# Editing an antibody Fv against a UBX domain-containing protein

The target is a eukaryotic UBX domain-containing protein: MAGQRRTFTAVVVRPDGPAEVQFSKDSDREAHVRHVMEYLAPADECQAIVLKAPGHRLTAYLPSYDSGDLKRFAPNRLMTQMYGRPVLGNAVIFDEKPEDATDVDDGEQDYHKDFTLADLSNVLDAAARR

The starting VH and VL, each numbered sequentially: VH: EVQLQESGPGLVKPSETLSLTCTVSGDSIDVYDLNWIRQPPGRALEWMGYINFEGTTRYSLSLRSRITISRDTSKNQYSLRLSSVTAADTAMYYCALGKVNNYAMRYWGQGTTVTVSS VL: DIVLTQSPSSLSASVGDRVTITCRASESLDHNEQDFLHWFQQKPGKAPKLLIYLASKLKSGVPSRFSGSGSGTDFTLTISSLQPEDFATYYCQQTKDFPFTFGQGTKLEIK

Predicted complex (target, then binder):
Amino acid sequence: MAGQRRTFTAVVVRPDGPAEVQFSKDSDREAHVRHVMEYLAPADECQAIVLKAPGHRLTAYLPSYDSGDLKRFAPNRLMTQMYGRPVLGNAVIFDEKPEDATDVDDGEQDYHKDFTLADLSNVLDAAARR
Amino acid sequence: EVQLQESGPGLVKPSETLSLTCTVSGDSIDVYDLNWIRQPPGRALEWMGYINFEGTTRYSLSLRSRITISRDTSKNQYSLRLSSVTAADTAMYYCALGKVNNYAMRYWGQGTTVTVSS
Amino acid sequence: DIVLTQSPSSLSASVGDRVTITCRASESLDHNEQDFLHWFQQKPGKAPKLLIYLASKLKSGVPSRFSGSGSGTDFTLTISSLQPEDFATYYCQQTKDFPFTFGQGTKLEIK
């Protein structure tokens, strides 16, 4: 018998490199967003983007860039490569359970898969071959 | 508040070079993408080109052989040069700042009219 | 170049009317499930003013009677209850691919 893990792995991509981070499976939406924002410091607001990666449903959170104080954010070359448009500052990448029109997922809490540095490496290698 | 002001000569002779400056106040320019847009009298807006926050330029194909966009971050200024002008280059000229990853142009100068006439 | 075709080229409408302006792109403006289509308002003698970005997002400070919709190649700007200050020319613009391009404009007259 195995216990269910209480965390899942995501990847924070900083301008100086990526790292694995742990998120709680038990957080409500507000707590989850607050945790994301800690990694996006000094951003006050975030936006979400989709990253195309076969076999993954990747959502990345990054600063919203709504003010002229963007000097706080360094260029993020890795994220710019993945997204195909400029990204500044940190980003946090999640691998989400695919939505399906036939599924009922209201109130369901476990819609993230682990996303590791190995997964990131595979995504980057696949993008480079194209 | 970020503000942009275009400046330069209002009258340029055919075959000469049109030169304009866009001065930005209220923030540093080294985190913006700046676009030059023109509008001939009674006509639609035309994107001419841009310079991004890293200094890389892109130009419309019709103007590529005649246009240079540059910046001077120490002066918080951008410049437009358009060589070998003709009467078809008579227009209102705008500078506009775009948001980084979607290029939505949130801040515009009030524009400056340039007439190309002999 | 991506060509944007607006419809109609001009129209007249009364205060309180619902107004719809369309923009058709010659190729998809989608990039990673976002549409890079923006709407501007331009009053005579003034610079353009951003209303809607990324097809449907209302810029801060723009009245809620303005809305944008559509995806891919077909986009719509809607004014739900026309006001006298909405007399202007409206432009769509794409920033999906270089060179960026504008639609030809739609002139809206109030009467």

Every structure and outcome here comes from computational prediction, and none is measured in the lab.

## VH D to T at position 27 and Y to R at position 103

The starting design is the first incumbent, the design to beat. Its VH D27 rests against target G68, while VH Y103 grazes target R85 and P86. With threonine and arginine in their places, predicted binding is much weaker. The candidate has no reliable placement on the target. Arginine may be repelled by target R85, but the two edits cannot be judged separately.

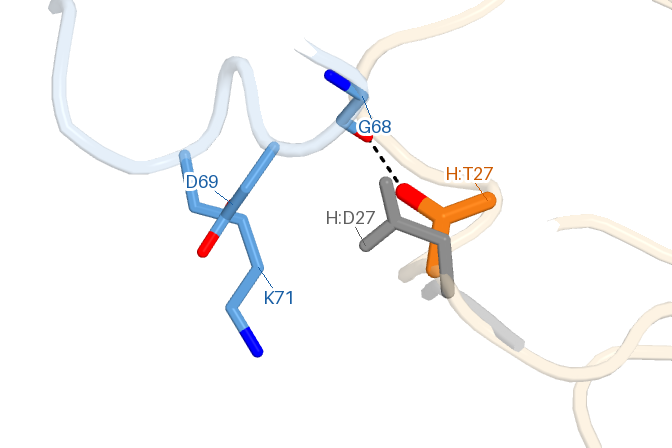
VH D to T at position 27 near target G68, D69 and K71, with the old side chain gray, the new orange and the target blue. Only one of the repeated predictions is pictured each time, with dashes for its possible hydrogen bonds; the discussion ignores those that don't recur across predictions.

## VH N to E at position 101

This edit puts a longer, negatively charged side chain where VH N101 lies against target Y65. Predicted binding is reduced, and the incumbent stays. The new contacts are uncertain, but the extra length or the cost of partly burying a charge could be responsible.

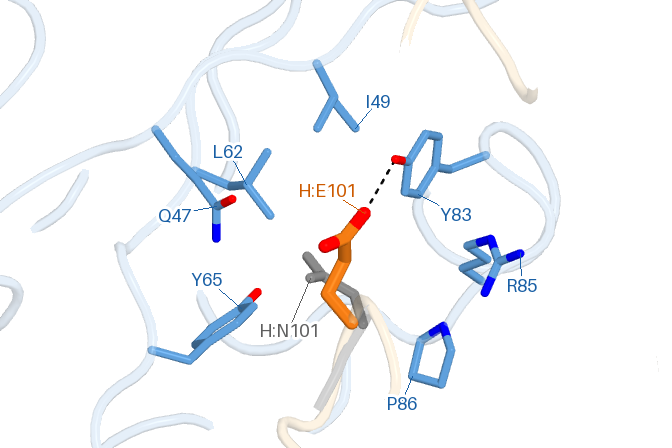
VH N to E at position 101, with target residues including Y65, R85 and P86.

## VH E to M at position 54 and VL E to F at position 33

Two acidic residues become hydrophobic: VH E54, which brushes target P75, and VL E33, which leans on target V50. The predicted effect is strongly negative. No dependable complex emerges, so it is only a guess that these positions prefer polar groups.

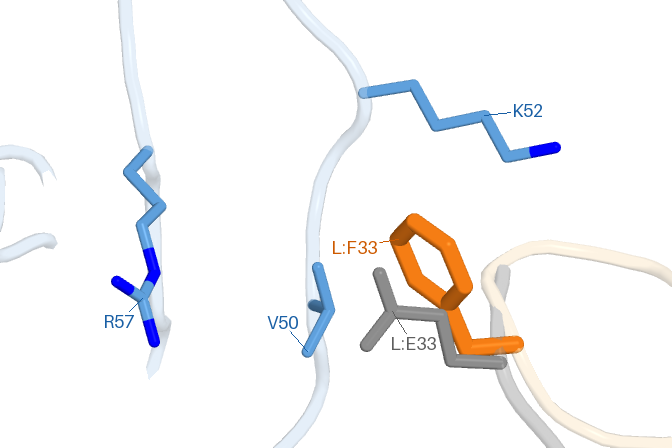
VL E to F at position 33, with target V50, K52 and R57.

## VH N to G at position 101 and VL F to Y at position 98

Glycine removes the VH N101 side chain that meets target Y65, and tyrosine adds a hydroxyl to VL F98, which has no consistent target contact. The pair is expected to reduce affinity. The bound arrangement is unclear, though glycine plausibly costs packing and loosens CDR-H3.

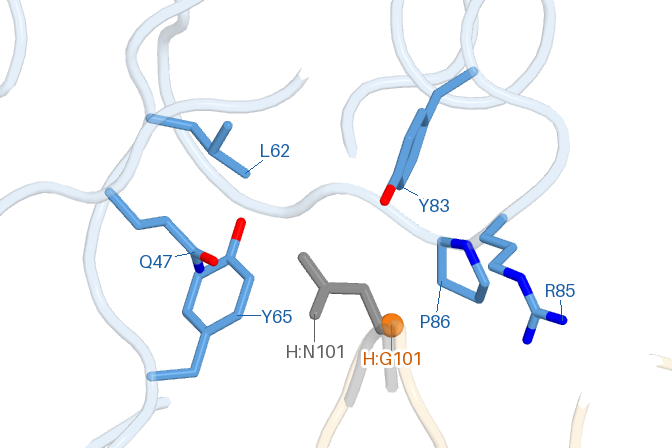
VH N to G at position 101, with target residues including Y65, Y83 and R85.

## VL F to Y at position 36

The ring of VL F36 lies against target R85, and this edit gives it a hydroxyl. Predicted binding is weaker. There is no trustworthy structure to inspect, but the hydroxyl may crowd the site or shed water without finding a hydrogen-bond partner.

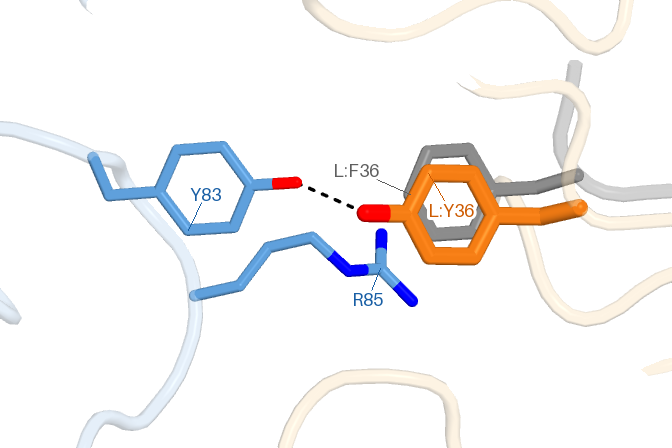
VL F to Y at position 36, with target Y83 and R85.

## VH S to E at position 28 and D to A at position 30

VH S28 and D30 both make only glancing contact with target K71. Editing them moves a negative charge two places along CDR-H1. Predicted binding is improved, and this candidate becomes the incumbent.

VH E28 finds no consistent partner, VH A30 brushes target L70, and VH F53 gains packing against target P75. The edited residues' own contacts explain little, so the benefit may come from a shift in how the loops sit.

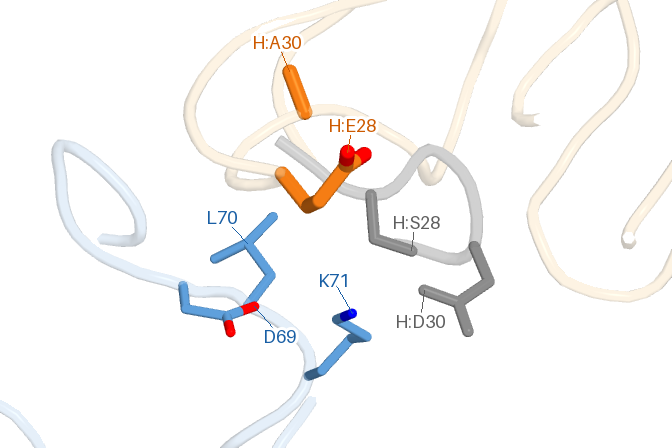
VH S to E at position 28 and D to A at position 30, with target D69, L70 and K71 and the old binder superimposed on the new pose.

## VH N to E at position 101, alongside VH E28 and A30

In the new incumbent, VH N101 touches target Y65 and hydrogen-bonds through its backbone to target R85. With glutamate here, predicted binding is sharply reduced. The candidate cannot be placed with confidence, but a loss in two backgrounds suggests that glutamate itself suits this site poorly.

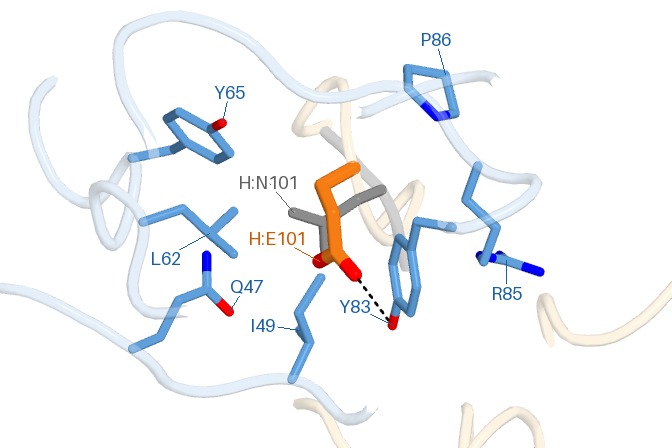
VH N to E at position 101, with target residues including Y65, R85 and P86.

## VL E to D at position 33 and K to D at position 96

VL E33 contacts target V50 and forms a salt bridge with target R57, while the backbone of VL K96 hydrogen-bonds to target R85. Aspartate at both positions is expected to reduce affinity greatly. The geometry is unresolved. The shorter acid may fail to reach target R57, or the charge reversal may disturb CDR-L3.

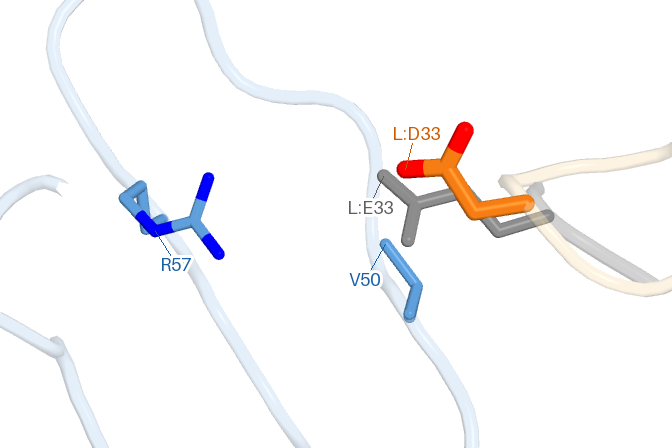
VL E to D at position 33, with target V50 and R57.

## VH I to H at position 29 and VL N to D at position 32

VH I29 skims target G68, D69 and L70. VL N32 hydrogen-bonds to the backbone of target V50 and nestles against target V50, K52 and Y83. After both edits, predicted binding is far weaker.

VH H29 makes no lasting contact. VL D32 still touches target V50 and K52 but loses the hydrogen bond and the contact with target Y83, and VL E33 loses its salt bridge. Unlike asparagine, aspartate has no side-chain donor for a backbone carbonyl. That probably matters, although the VH edit may contribute.

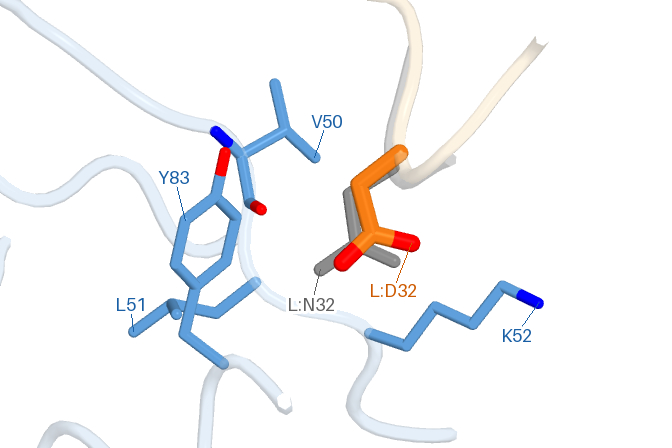
VL N to D at position 32, with target V50, L51, K52 and Y83.

## VH F to K at position 53 and N to R at position 102

Positive charges replace VH F53, which sits against target P75 and L88, and VH N102, which lightly touches target R85. The predicted effect is large and negative. No convincing complex is found. Lysine on a nonpolar patch and arginine beside another arginine are both plausible causes.

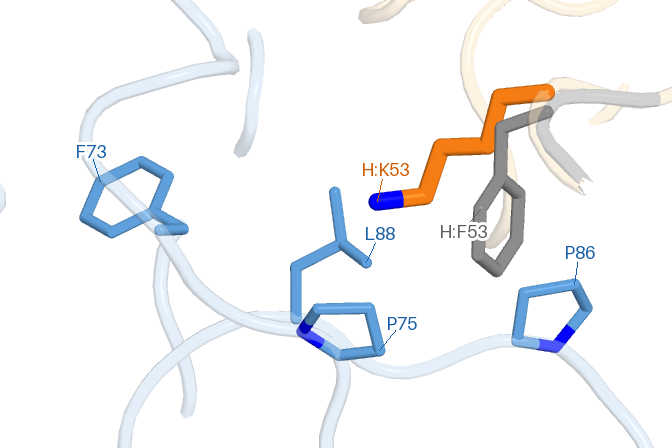
VH F to K at position 53, overlaid on the earlier design's pose, with target F73, P75, P86 and L88.

## VH Y to F at position 103 and VL E to K at position 33

VH Y103, now packed against target R85 and P86, loses its hydroxyl. VL E33, which touches target V50 and pairs with target R57, reverses its charge. Predicted binding is greatly reduced. With no reliable structure, repulsion between lysine and target R57 is a reasonable inference, but the hydroxyl could also matter.

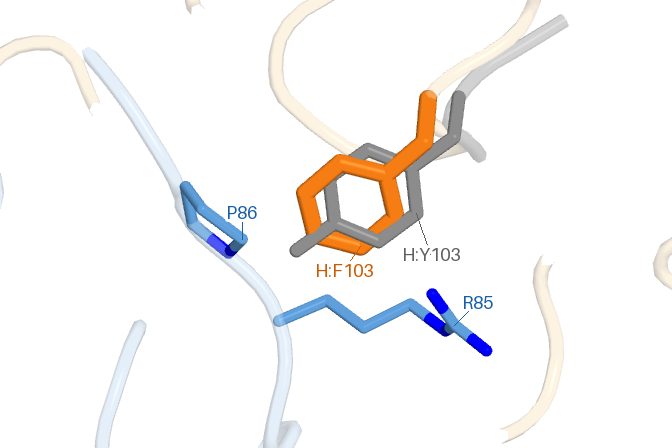
VH Y to F at position 103, with target R85 and P86.

## VH V to N at position 31 and K to T at position 99

VH V31 has no stable contact in the incumbent. VH K99 has several: a hydrogen bond to the target S64 backbone, packing with target Y65 and a salt bridge with target D66. Together the edits are expected to enhance affinity, and both are carried forward.

VH N31 settles against target G68, D69 and L70, hydrogen-bonding to the backbones of the last two. VH T99 keeps only the contact with target Y65. VH E28 now pairs with target K71, and VH F53 and V100 reach target L70 while leaving target P75 and L88, respectively. VH R106 loses its hydrogen bond to the target D66 backbone. A closer fit around target L70 appears to outweigh the losses, though neither edit can be credited alone.

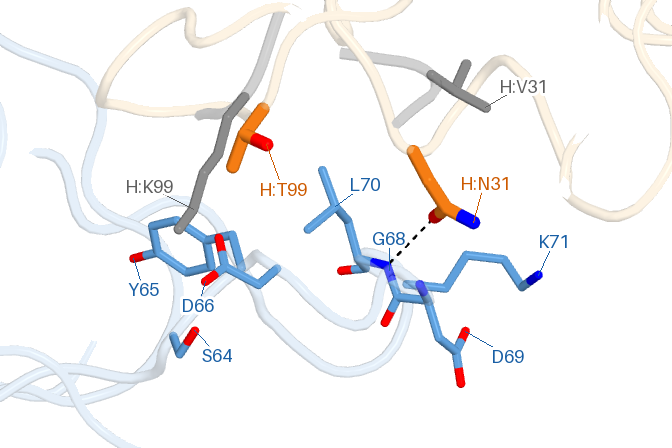
VH V to N at position 31 and K to T at position 99, with target residues including Y65, D66, D69 and L70.

## VH A to D at position 30 and VL Q to K at position 34

VH A30, which just reaches target L70, reverts to aspartate. VL Q34, in faint contact with target A48 and Y83, becomes lysine. Predicted binding is weaker, so the incumbent stands.

VH D30 forms a salt bridge with target K71. VL K34 hydrogen-bonds to target Q47 and the target A48 backbone, and rests on target I49. These added contacts do not explain the loss.

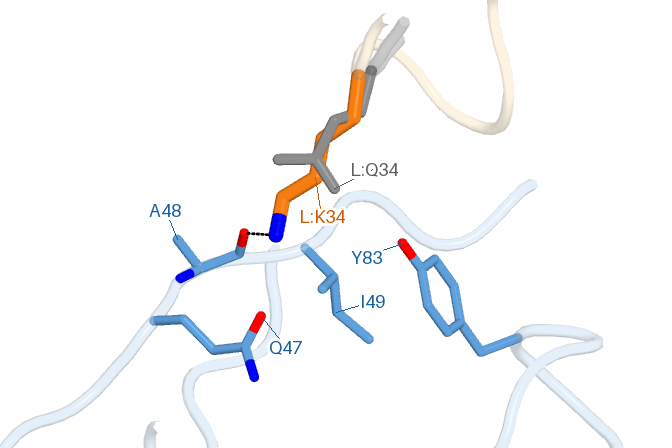
VL Q to K at position 34, with target Q47, A48, I49 and Y83.

## VH A to D at position 30 and N to E at position 101

The same reversion beside target L70 now accompanies glutamate in place of VH N101, which contacts target Y65 and hydrogen-bonds to target R85 and the target P86 backbone. Predicted binding is much weaker.

VH D30 again pairs with target K71. VH E101 stays against target Y65 and hydrogen-bonds to its backbone and to target Q47, but gives up the earlier bonds and lies near the like-charged target D66. VH N31 and T99 also lose contacts. Repulsion from target D66 would fit every candidate with this glutamate, although the reversion may share the blame here.

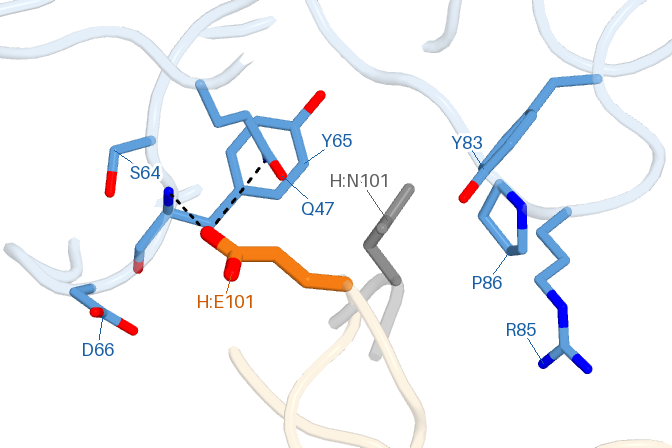
VH N to E at position 101, with target residues including Q47, Y65 and D66.

## VH F to L at position 53

VH F53 spans target L70, P86 and L88, and leucine offers a smaller side chain that is still hydrophobic. The predicted effect is positive, making this candidate the incumbent.

VH L53 packs against target L70 alone, while VH V100 regains target L88 and VH A30 meets target K71. VH N31 loses its packing with target G68 and its contacts with target D69, and VH E28 approaches that same acidic residue. The changes are mixed, but less bulk may let neighboring loops settle more comfortably.

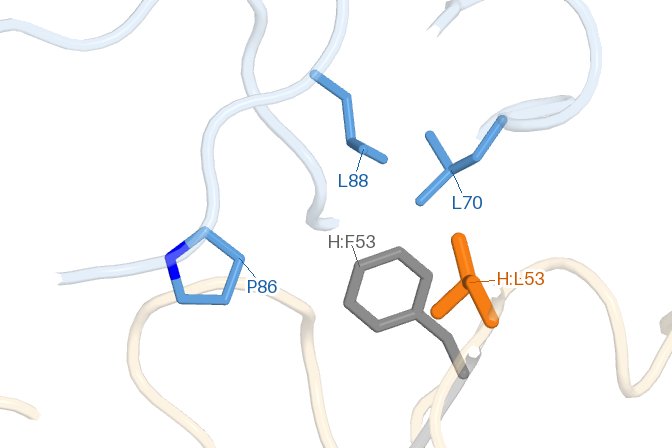
VH F to L at position 53, with target L70, P86 and L88.

## What the predictions favor for this target

The best design overall is the last incumbent: VH: EVQLQESGPGLVKPSETLSLTCTVSGDEIANYDLNWIRQPPGRALEWMGYINLEGTTRYSLSLRSRITISRDTSKNQYSLRLSSVTAADTAMYYCALGTVNNYAMRYWGQGTTVTVSS VL: DIVLTQSPSSLSASVGDRVTITCRASESLDHNEQDFLHWFQQKPGKAPKLLIYLASKLKSGVPSRFSGSGSGTDFTLTISSLQPEDFATYYCQQTKDFPFTFGQGTKLEIK

It carries VH E28, A30, N31, L53 and T99 with an unchanged VL, and its predicted binding is far stronger than that of the starting design.

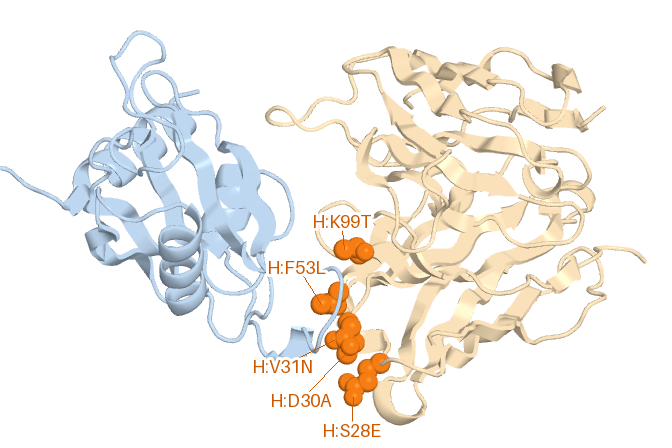
The final complex, with the target pale blue, the binder pale orange and side chains that differ from the start as orange spheres.

The predictions favor compact hydrophobic side chains around target L70 and L88, supplied by VH L53 and V100. Leucine at VH 53 is the only gain traced to a single edit. The others come in pairs: an acid at VH 28 with alanine at VH 30, both beside target K71, and a backbone-binding amide at VH 31 with threonine at VH 99.

Target R85 is a hub of the modelled interface, flanked by the rings of VH Y103, VL H31 and VL F36 and held by the backbones of VH N101, VL T95 and VL K96. Neutral amides are favored at VH 101, against target Y65, and at VL 32, against the target V50 backbone. VH E54 and R106 complement the charges of target R77 and D66.

The clearest things to avoid are glutamate at VH 101 and tyrosine at VL 36, each of which weakens predicted binding on its own. Paired edits argue more tentatively against aspartate at VL 32, positive charges at VH 53, 102 or 103, and replacing VL E33.